Mutating a minibinder against a Brevundimonas thioredoxin-like protein

The target is a thioredoxin-like domain-containing protein from an unclassified Brevundimonas.

Target sequence, possibly one domain of the full protein: MLHSRREIVAGLGAAAVVPDTPRDFGGLAGQSHLRLGRSGPVAARLETSVDFLLIYYGAAWCGPCRIFMPTLKAAYPSLAGGRHRTEVVYVGDDNSHAATLDYASQTGMPWLIAPHAMARRSRFLSRLRGRSLPGMVLLNRNGGIETTSWARPDDSRPYQALERILAKVR

Starting minibinder, 76 residues: MKKKRKELEKELKKLFKEFLDNVESSIEHTKEMLDEADDDDDDDDEDEIIKDAIDLLKVIFKNFLKQVKKAIKKYA

This is the structural model for those sequences.
Amino acid sequence: MLHSRREIVAGLGAAAVVPDTPRDFGGLAGQSHLRLGRSGPVAARLETSVDFLLIYYGAAWCGPCRIFMPTLKAAYPSLAGGRHRTEVVYVGDDNSHAATLDYASQTGMPWLIAPHAMARRSRFLSRLRGRSLPGMVLLNRNGGIETTSWARPDDSRPYQALERILAKVR
Amino acid sequence: MKKKRKELEKELKKLFKEFLDNVESSIEHTKEMLDEADDDDDDDDEDEIIKDAIDLLKVIFKNFLKQVKKAIKKYA
Repeated sequence: MLHSRREIVAGLGAAAVVPDTPRDFGGLAGQSHLRLGRSGPVAARLETSVDFLLIYYGAAWCGPCRIFMPTLKAAYPSLAGGRHRTEVVYVGDDNSHAATLDYASQTGMPWLIAPHAMARRSRFLSRLRGRSLPGMVLLNRNGGIETTSWARPDDSRPYQALERILAKVR
Repeated sequence: MKKKRKELEKELKKLFKEFLDNVESSIEHTKEMLDEADDDDDDDDEDEIIKDAIDLLKVIFKNFLKQVKKAIKKYA
């Protein structure tokens, strides 16, 4: 059943554009991301079989993010191979696309990487995050928030959020 | 000596093929990003996407050169 134009406009507020693509993870499923391949970054899209999308907000310059990374990497097999298949997308507050890609390569990120232009300009991604890093938001397919690490904009609790996320999707 | 040179040639041809595949993938990715920006009618988005495309190509080339250097060290 197609939603009415009136319904979509009301849901988007002052939106001037209505996307033609299905509403998968707030439109993220229809966008081209990157993933580290054998010979460097390659274009990649969110697979249609994914049940949840975990947005991981960080930055190369962020010390606490670098400290948290091994914990998230250790969890990734349980997220990707769990009962409810969960993909991860890194959304970086990095200074350039090169900075994002260098950080992903240095840390061996096994998940999707948002292009720098997407990370900077997406109002959807911007509205989901708080002010402190690292942070995480677990999305359902409709783009709704299942879990957020931010108790308040300046108070992100990524370890507690990851524990809750694993309990939900494993 | 001739055996090592043949192995180096084989490895370099493989690396070039992988490099070309990565460049093609990056071009398709950039086209998709630009197509999405056209829908938003924002010229500043396109300039940033082009800058990002150059950054991506730089990384692909840097990785290729690293692999070539490694292959030369291995078979030289």

Every structure and every change in binding described here comes from a computer model, and none has been measured.

The first mutant changes three binder residues: N22→Q in helix 1, and E48→W and D55→Q in helix 2. The template, meaning the best design so far, is the starting sequence, which the model cannot place reliably on the target, so the original residues have no contacts to report. The combination is computed to be unfavorable and is dropped. The mutant has no dependable placement either, leaving the result without a structural explanation.

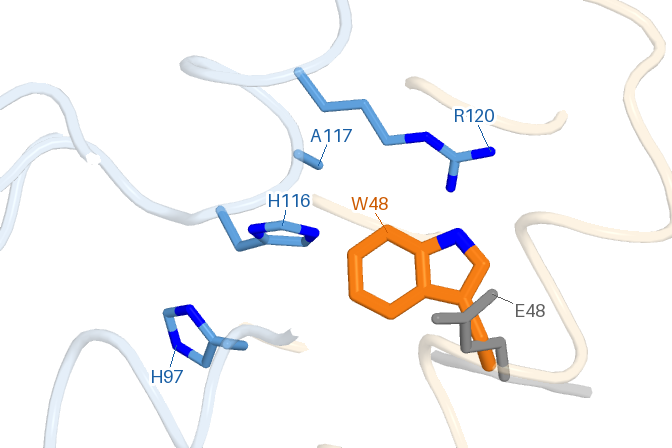
E48→W, with the old binder laid onto the new pose, showing the old side chain in gray, the new one in orange and target H97, H116, A117 and R120 in blue. The close-ups each come from a single predicted structure, whose polar contacts are dashed; only those that persist from model to model count as bonds in the text.

Next come E18→A in helix 1, and E48→I and D52→E in helix 2, all at acidic positions with no established partners. These mutations are expected to hurt, and the template stays. The binder loses two negative charges, but with its position still uncertain, there is no telling whether that is the cause.

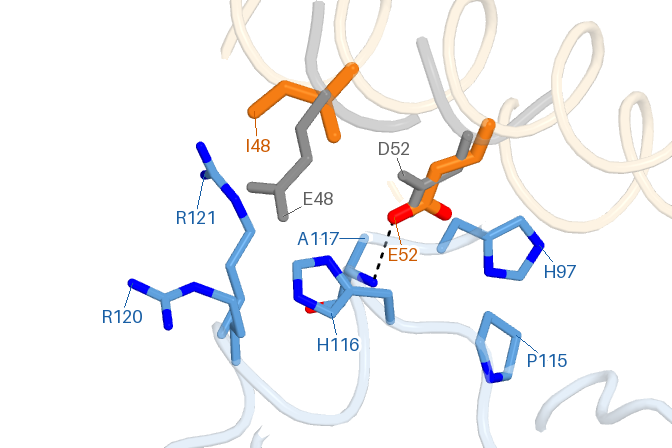
D52→E and E48→I, drawn with target H97, P115, H116, A117, R120 and R121.

M33→Q replaces a hydrophobic helix 1 residue, whose contacts are unknown, with a polar one of similar length. The swap is predicted to make little difference, so methionine stays. Glutamine leaves the binder just as unsettled on the target.

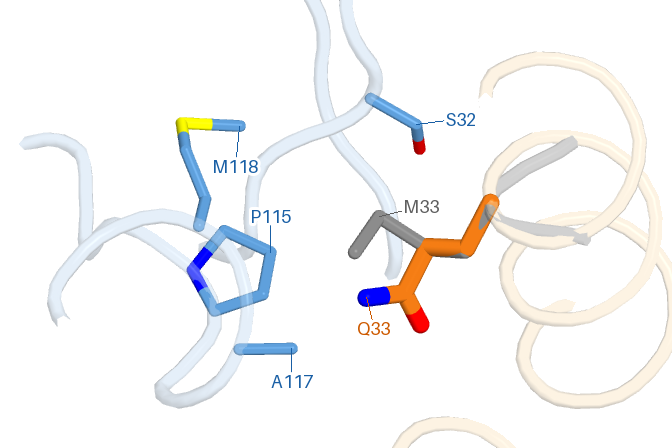
M33→Q, with target S32, P115, A117 and M118.

Another mutant combines E18→D and S25→G in helix 1 with D52→E in helix 2, again with no trustworthy contacts to start from. It is predicted to be harmful and is set aside. No clear binding mode emerges. Glycine tends to destabilize helices, which might contribute, but its effect cannot be separated from shortening one acid and lengthening another.

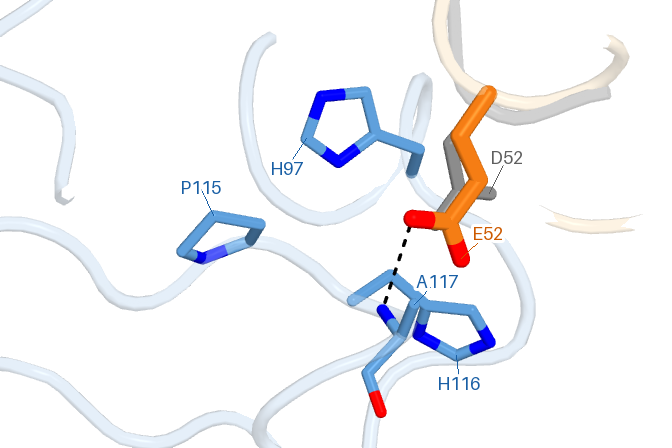
D52→E, with target H97, P115, H116 and A117.

K14→F, E32→Q and D52→H replace three charged residues of the still unplaced binder, two in helix 1 and one in helix 2. The set is computed to be unfavorable, and none of it is kept. The model remains unsure where the binder sits, so contacts offer no explanation.

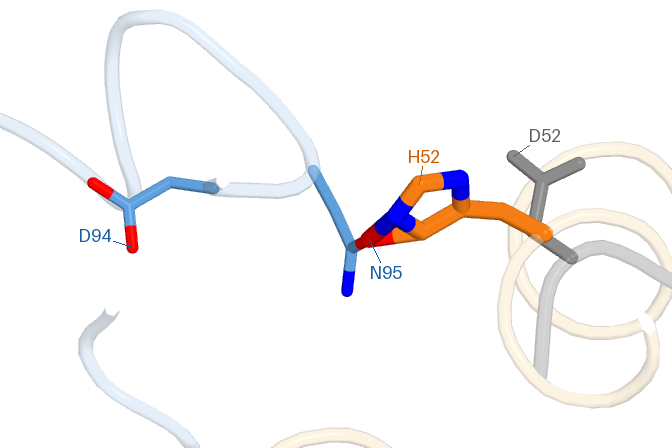
D52→H, with the old binder laid onto the new pose and target D94 and N95 shown.

S25→D puts a carboxylate in place of a small hydroxyl in helix 1, where the serine has no assignable partner. The modelled interface improves greatly, and this mutant becomes the template. The binder now has a well-defined position, with D25 resting against target V42 and A43 and hydrogen bonding to the backbone of A43. Those target residues lie in a strand, and an exposed backbone NH is a good partner for a carboxylate. Aspartate probably supplies an anchor that the shorter, neutral serine cannot.

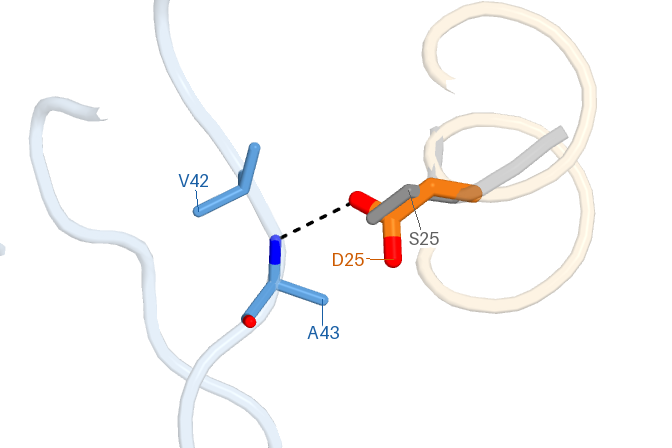
S25→D, with target V42 and A43.

One helical turn along, H29→Y changes a histidine that hydrogen bonds to target S32 and lies against S32, L34 and A43. Tyrosine is expected to hurt badly, so histidine stays. The binder can no longer be placed with confidence. A likely reason is that the longer ring fits poorly in this spot, and its hydroxyl cannot reproduce the hydrogen-bond geometry of a histidine nitrogen.

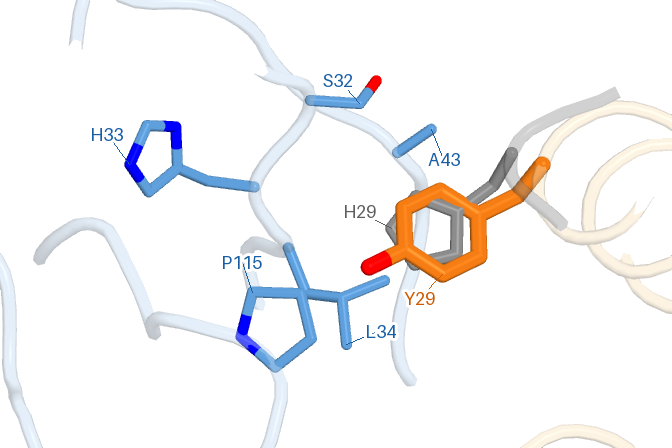
H29→Y, with target S32, H33, L34, A43 and P115.

The next mutant carries N22→T in helix 1, plus K62→R and Q67→N in helix 2. In the template, N22 hydrogen bonds to the backbone of target S39, K62 forms a salt bridge with target D102, and Q67 grazes target R38 and S39. Together they are predicted to be helpful, and all three enter the template. T22 gives up the hydrogen bond and lightly contacts target S39, P41 and V42. R62 keeps the salt bridge, while N67 just reaches target R38. Arginine may pair better with the target's aspartate, but the contacts show no obvious gain, and no single mutation can take the credit.

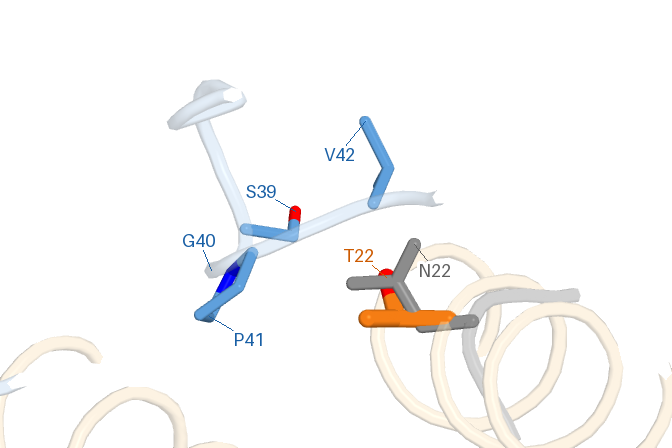
N22→T, with target S39, G40, P41 and V42.

K14→Y, D45→E and D52→Y then arrive together. K14 in helix 1 sits near the similarly charged target R38. In helix 2, D45 leans on target R121 and forms a salt bridge with it, while D52 contacts target H97 and hydrogen bonds to the backbone of target A117. The modelled interface deteriorates sharply, and the mutant is discarded. It has no reliable binding position. Replacing a short backbone-binding acid with a bulky ring at position 52 is a plausible cause, although either of the other mutations could contribute.

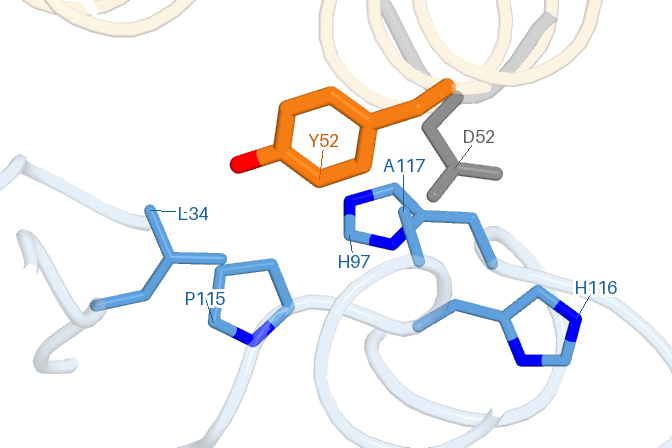
D52→Y, with target L34, H97, P115, H116 and A117.

I49→V trims one carbon from a helix 2 residue that only brushes target A117. This is predicted to be harmless but no real help, and the template keeps isoleucine. Valine makes the same glancing contact, suggesting that the extra carbon matters little. Elsewhere, binder E11 gains a salt bridge with target R38 and binder N63 settles against target G40, without a net benefit.

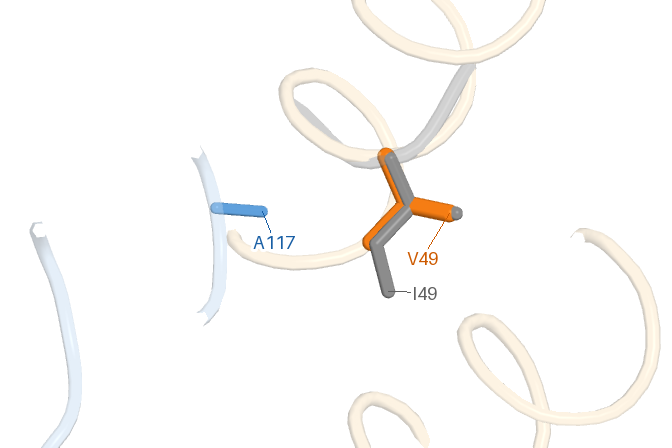
I49→V, with target A117.

In helix 1, E36→Q removes the charge from a side chain lying against target Q31. The mutation is computed to be roughly neutral and is not adopted. Glutamine keeps that contact and adds a hydrogen bond to the backbone of target G30. The new bond may do little more than replace one with water.

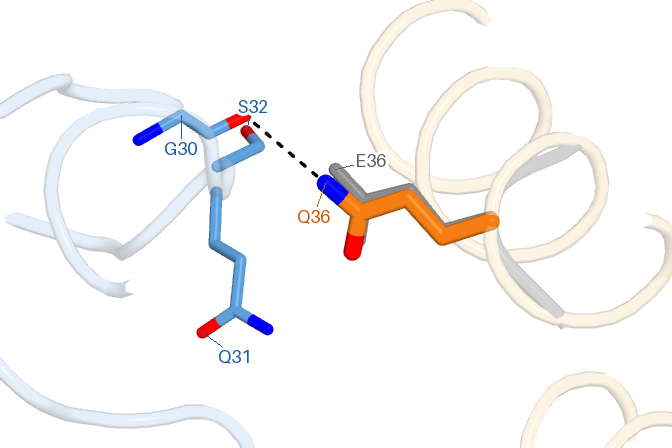
E36→Q, with target G30, Q31 and S32.

D25→A removes the carboxylate from a residue that, in the current template, contacts target V42 and hydrogen bonds to the backbone of target A43. Alanine is predicted to be very harmful, so aspartate remains. The binder loses its defined placement. Alanine suits helices well, which points to the missing side-chain interaction as the cause and agrees with the earlier difference between serine and aspartate.

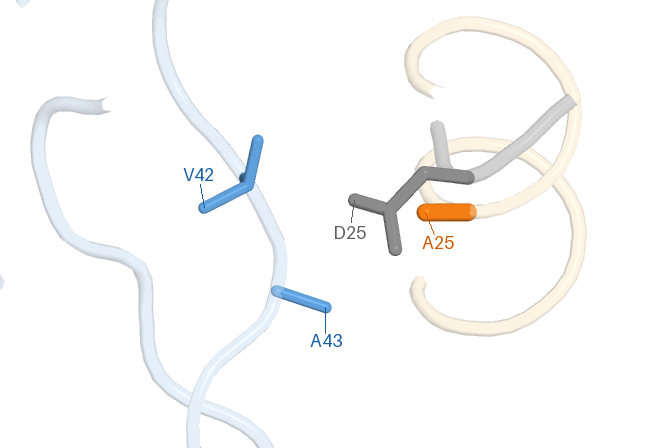
D25→A, with target V42 and A43.

R62→W puts a large aromatic ring where helix 2 has a salt bridge to target D102. The change is computed to be unfavorable, and arginine is retained. The binder still docks, but tryptophan finds no consistent partner. Both lysine and arginine pair with the target's aspartate, so positive charge appears more useful here than bulk.

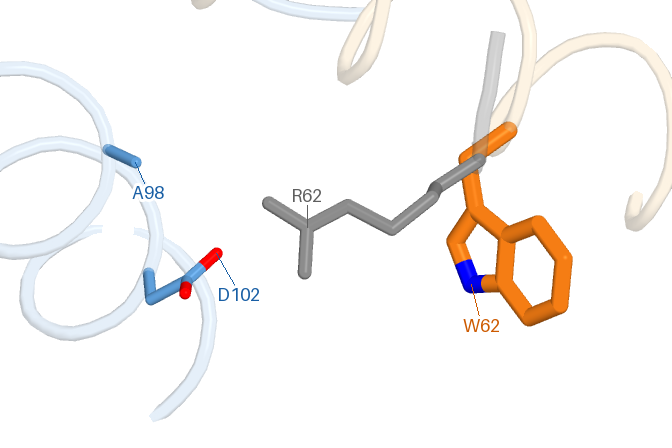
R62→W, with target A98 and D102.

The following mutant combines E36→L, L56→M and R62→Q. Beforehand, E36 contacts target Q31, L56 in helix 2 nestles against target P41 and L101, and R62 pairs with target D102. The modelled interface deteriorates severely, leaving the template unchanged. No convincing docked arrangement remains. Losing the charge at position 62 may combine with a poorer hydrophobic fit at 56 or the loss of a polar group at 36, but their shares cannot be separated.

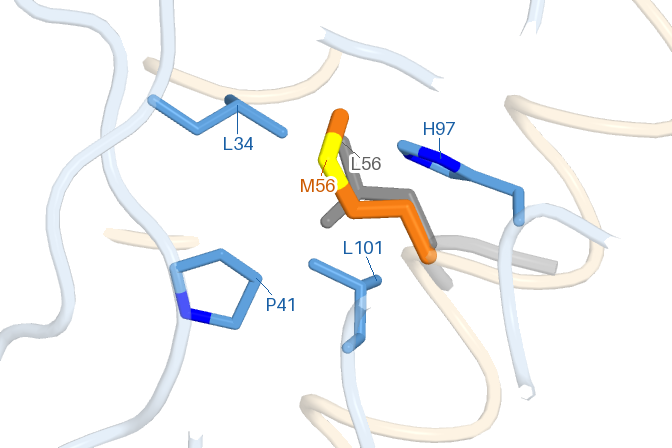
L56→M, with target L34, P41, H97 and L101.

N63→Q lengthens a helix 2 amide that only skims target S39, G40 and P41. It is expected to help, and it joins the template. Q63 sits more fully against target S39 and G40. Two other binder residues also gain interactions with that loop: E11 forms a salt bridge with target R38, and N67 hydrogen bonds to its backbone. The extra reach probably seats the loop better. The salt bridge alone seems an unlikely explanation, since it also appears with I49→V.

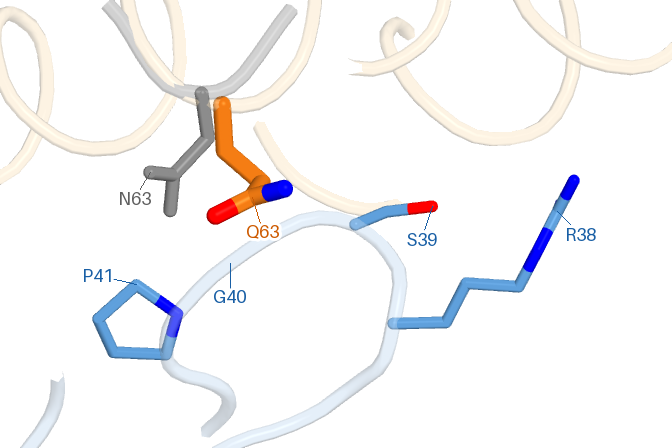
N63→Q, with target R38, S39, G40 and P41.

E32→K reverses a charge in helix 1. The glutamate lies against target S32, hydrogen bonds to it and forms a salt bridge with target R45. The modelled interface comes out about even, and the template keeps glutamate. Lysine still touches target S32, but loses both polar interactions and puts a positive charge near target R45. Binder D25 also loses its packing against target A43. These contacts do not explain why the mutation is tolerated.

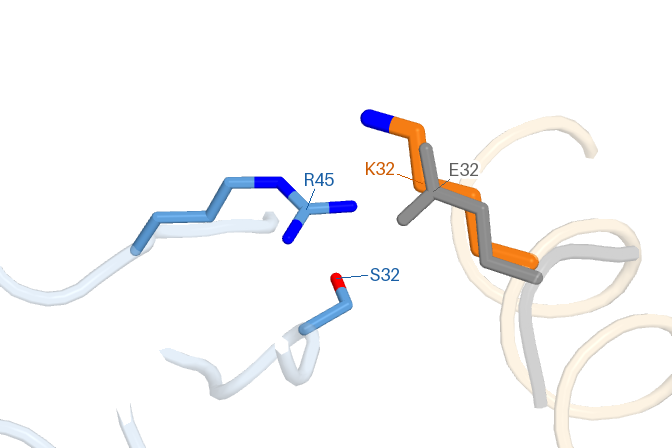
E32→K, with target S32 and R45.

The best design overall carries N22→T, S25→D, K62→R, N63→Q and Q67→N. Its interface is confidently predicted and is computed to be far more favorable than that of the starting binder.

Final sequence: MKKKRKELEKELKKLFKEFLDTVEDSIEHTKEMLDEADDDDDDDDEDEIIKDAIDLLKVIFRQFLKNVKKAIKKYA

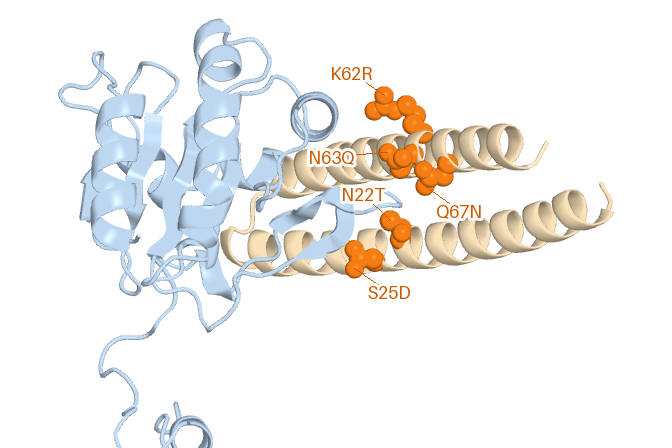
The whole final complex, with the target in pale blue, the binder in pale orange and side chains that differ from the start as orange spheres.

For this target, the predictions most clearly favor two residues on binder helix 1: an aspartate at 25 to hydrogen bond with the backbone of target A43, and a histidine at 29 to fit among target S32, L34 and A43. On helix 2, they favor a positive side chain at 62 opposite target D102, and glutamine at 63 to reach target S39 and G40.

Other parts of the modelled interface have not been tested individually. Binder L56 and V59 provide hydrophobic contact with target P41 and L101, while binder D52 and D55 hydrogen bond to the backbones of target A117 and A98. Acids also meet the target's arginines, with binder E11 and E18 at target R38, D45 at target R121, and E48 at target R120. The single swaps tried at binder positions 32, 36 and 49 make little predicted difference, so a visible contact is not always an important one.

The predictions argue against serine or alanine at 25, tyrosine at 29 and tryptophan at 62, and, less certainly, against replacing D52 or L56. They favor compact polar groups that reach the target's backbone, supported by modest hydrophobic packing and complementary charges.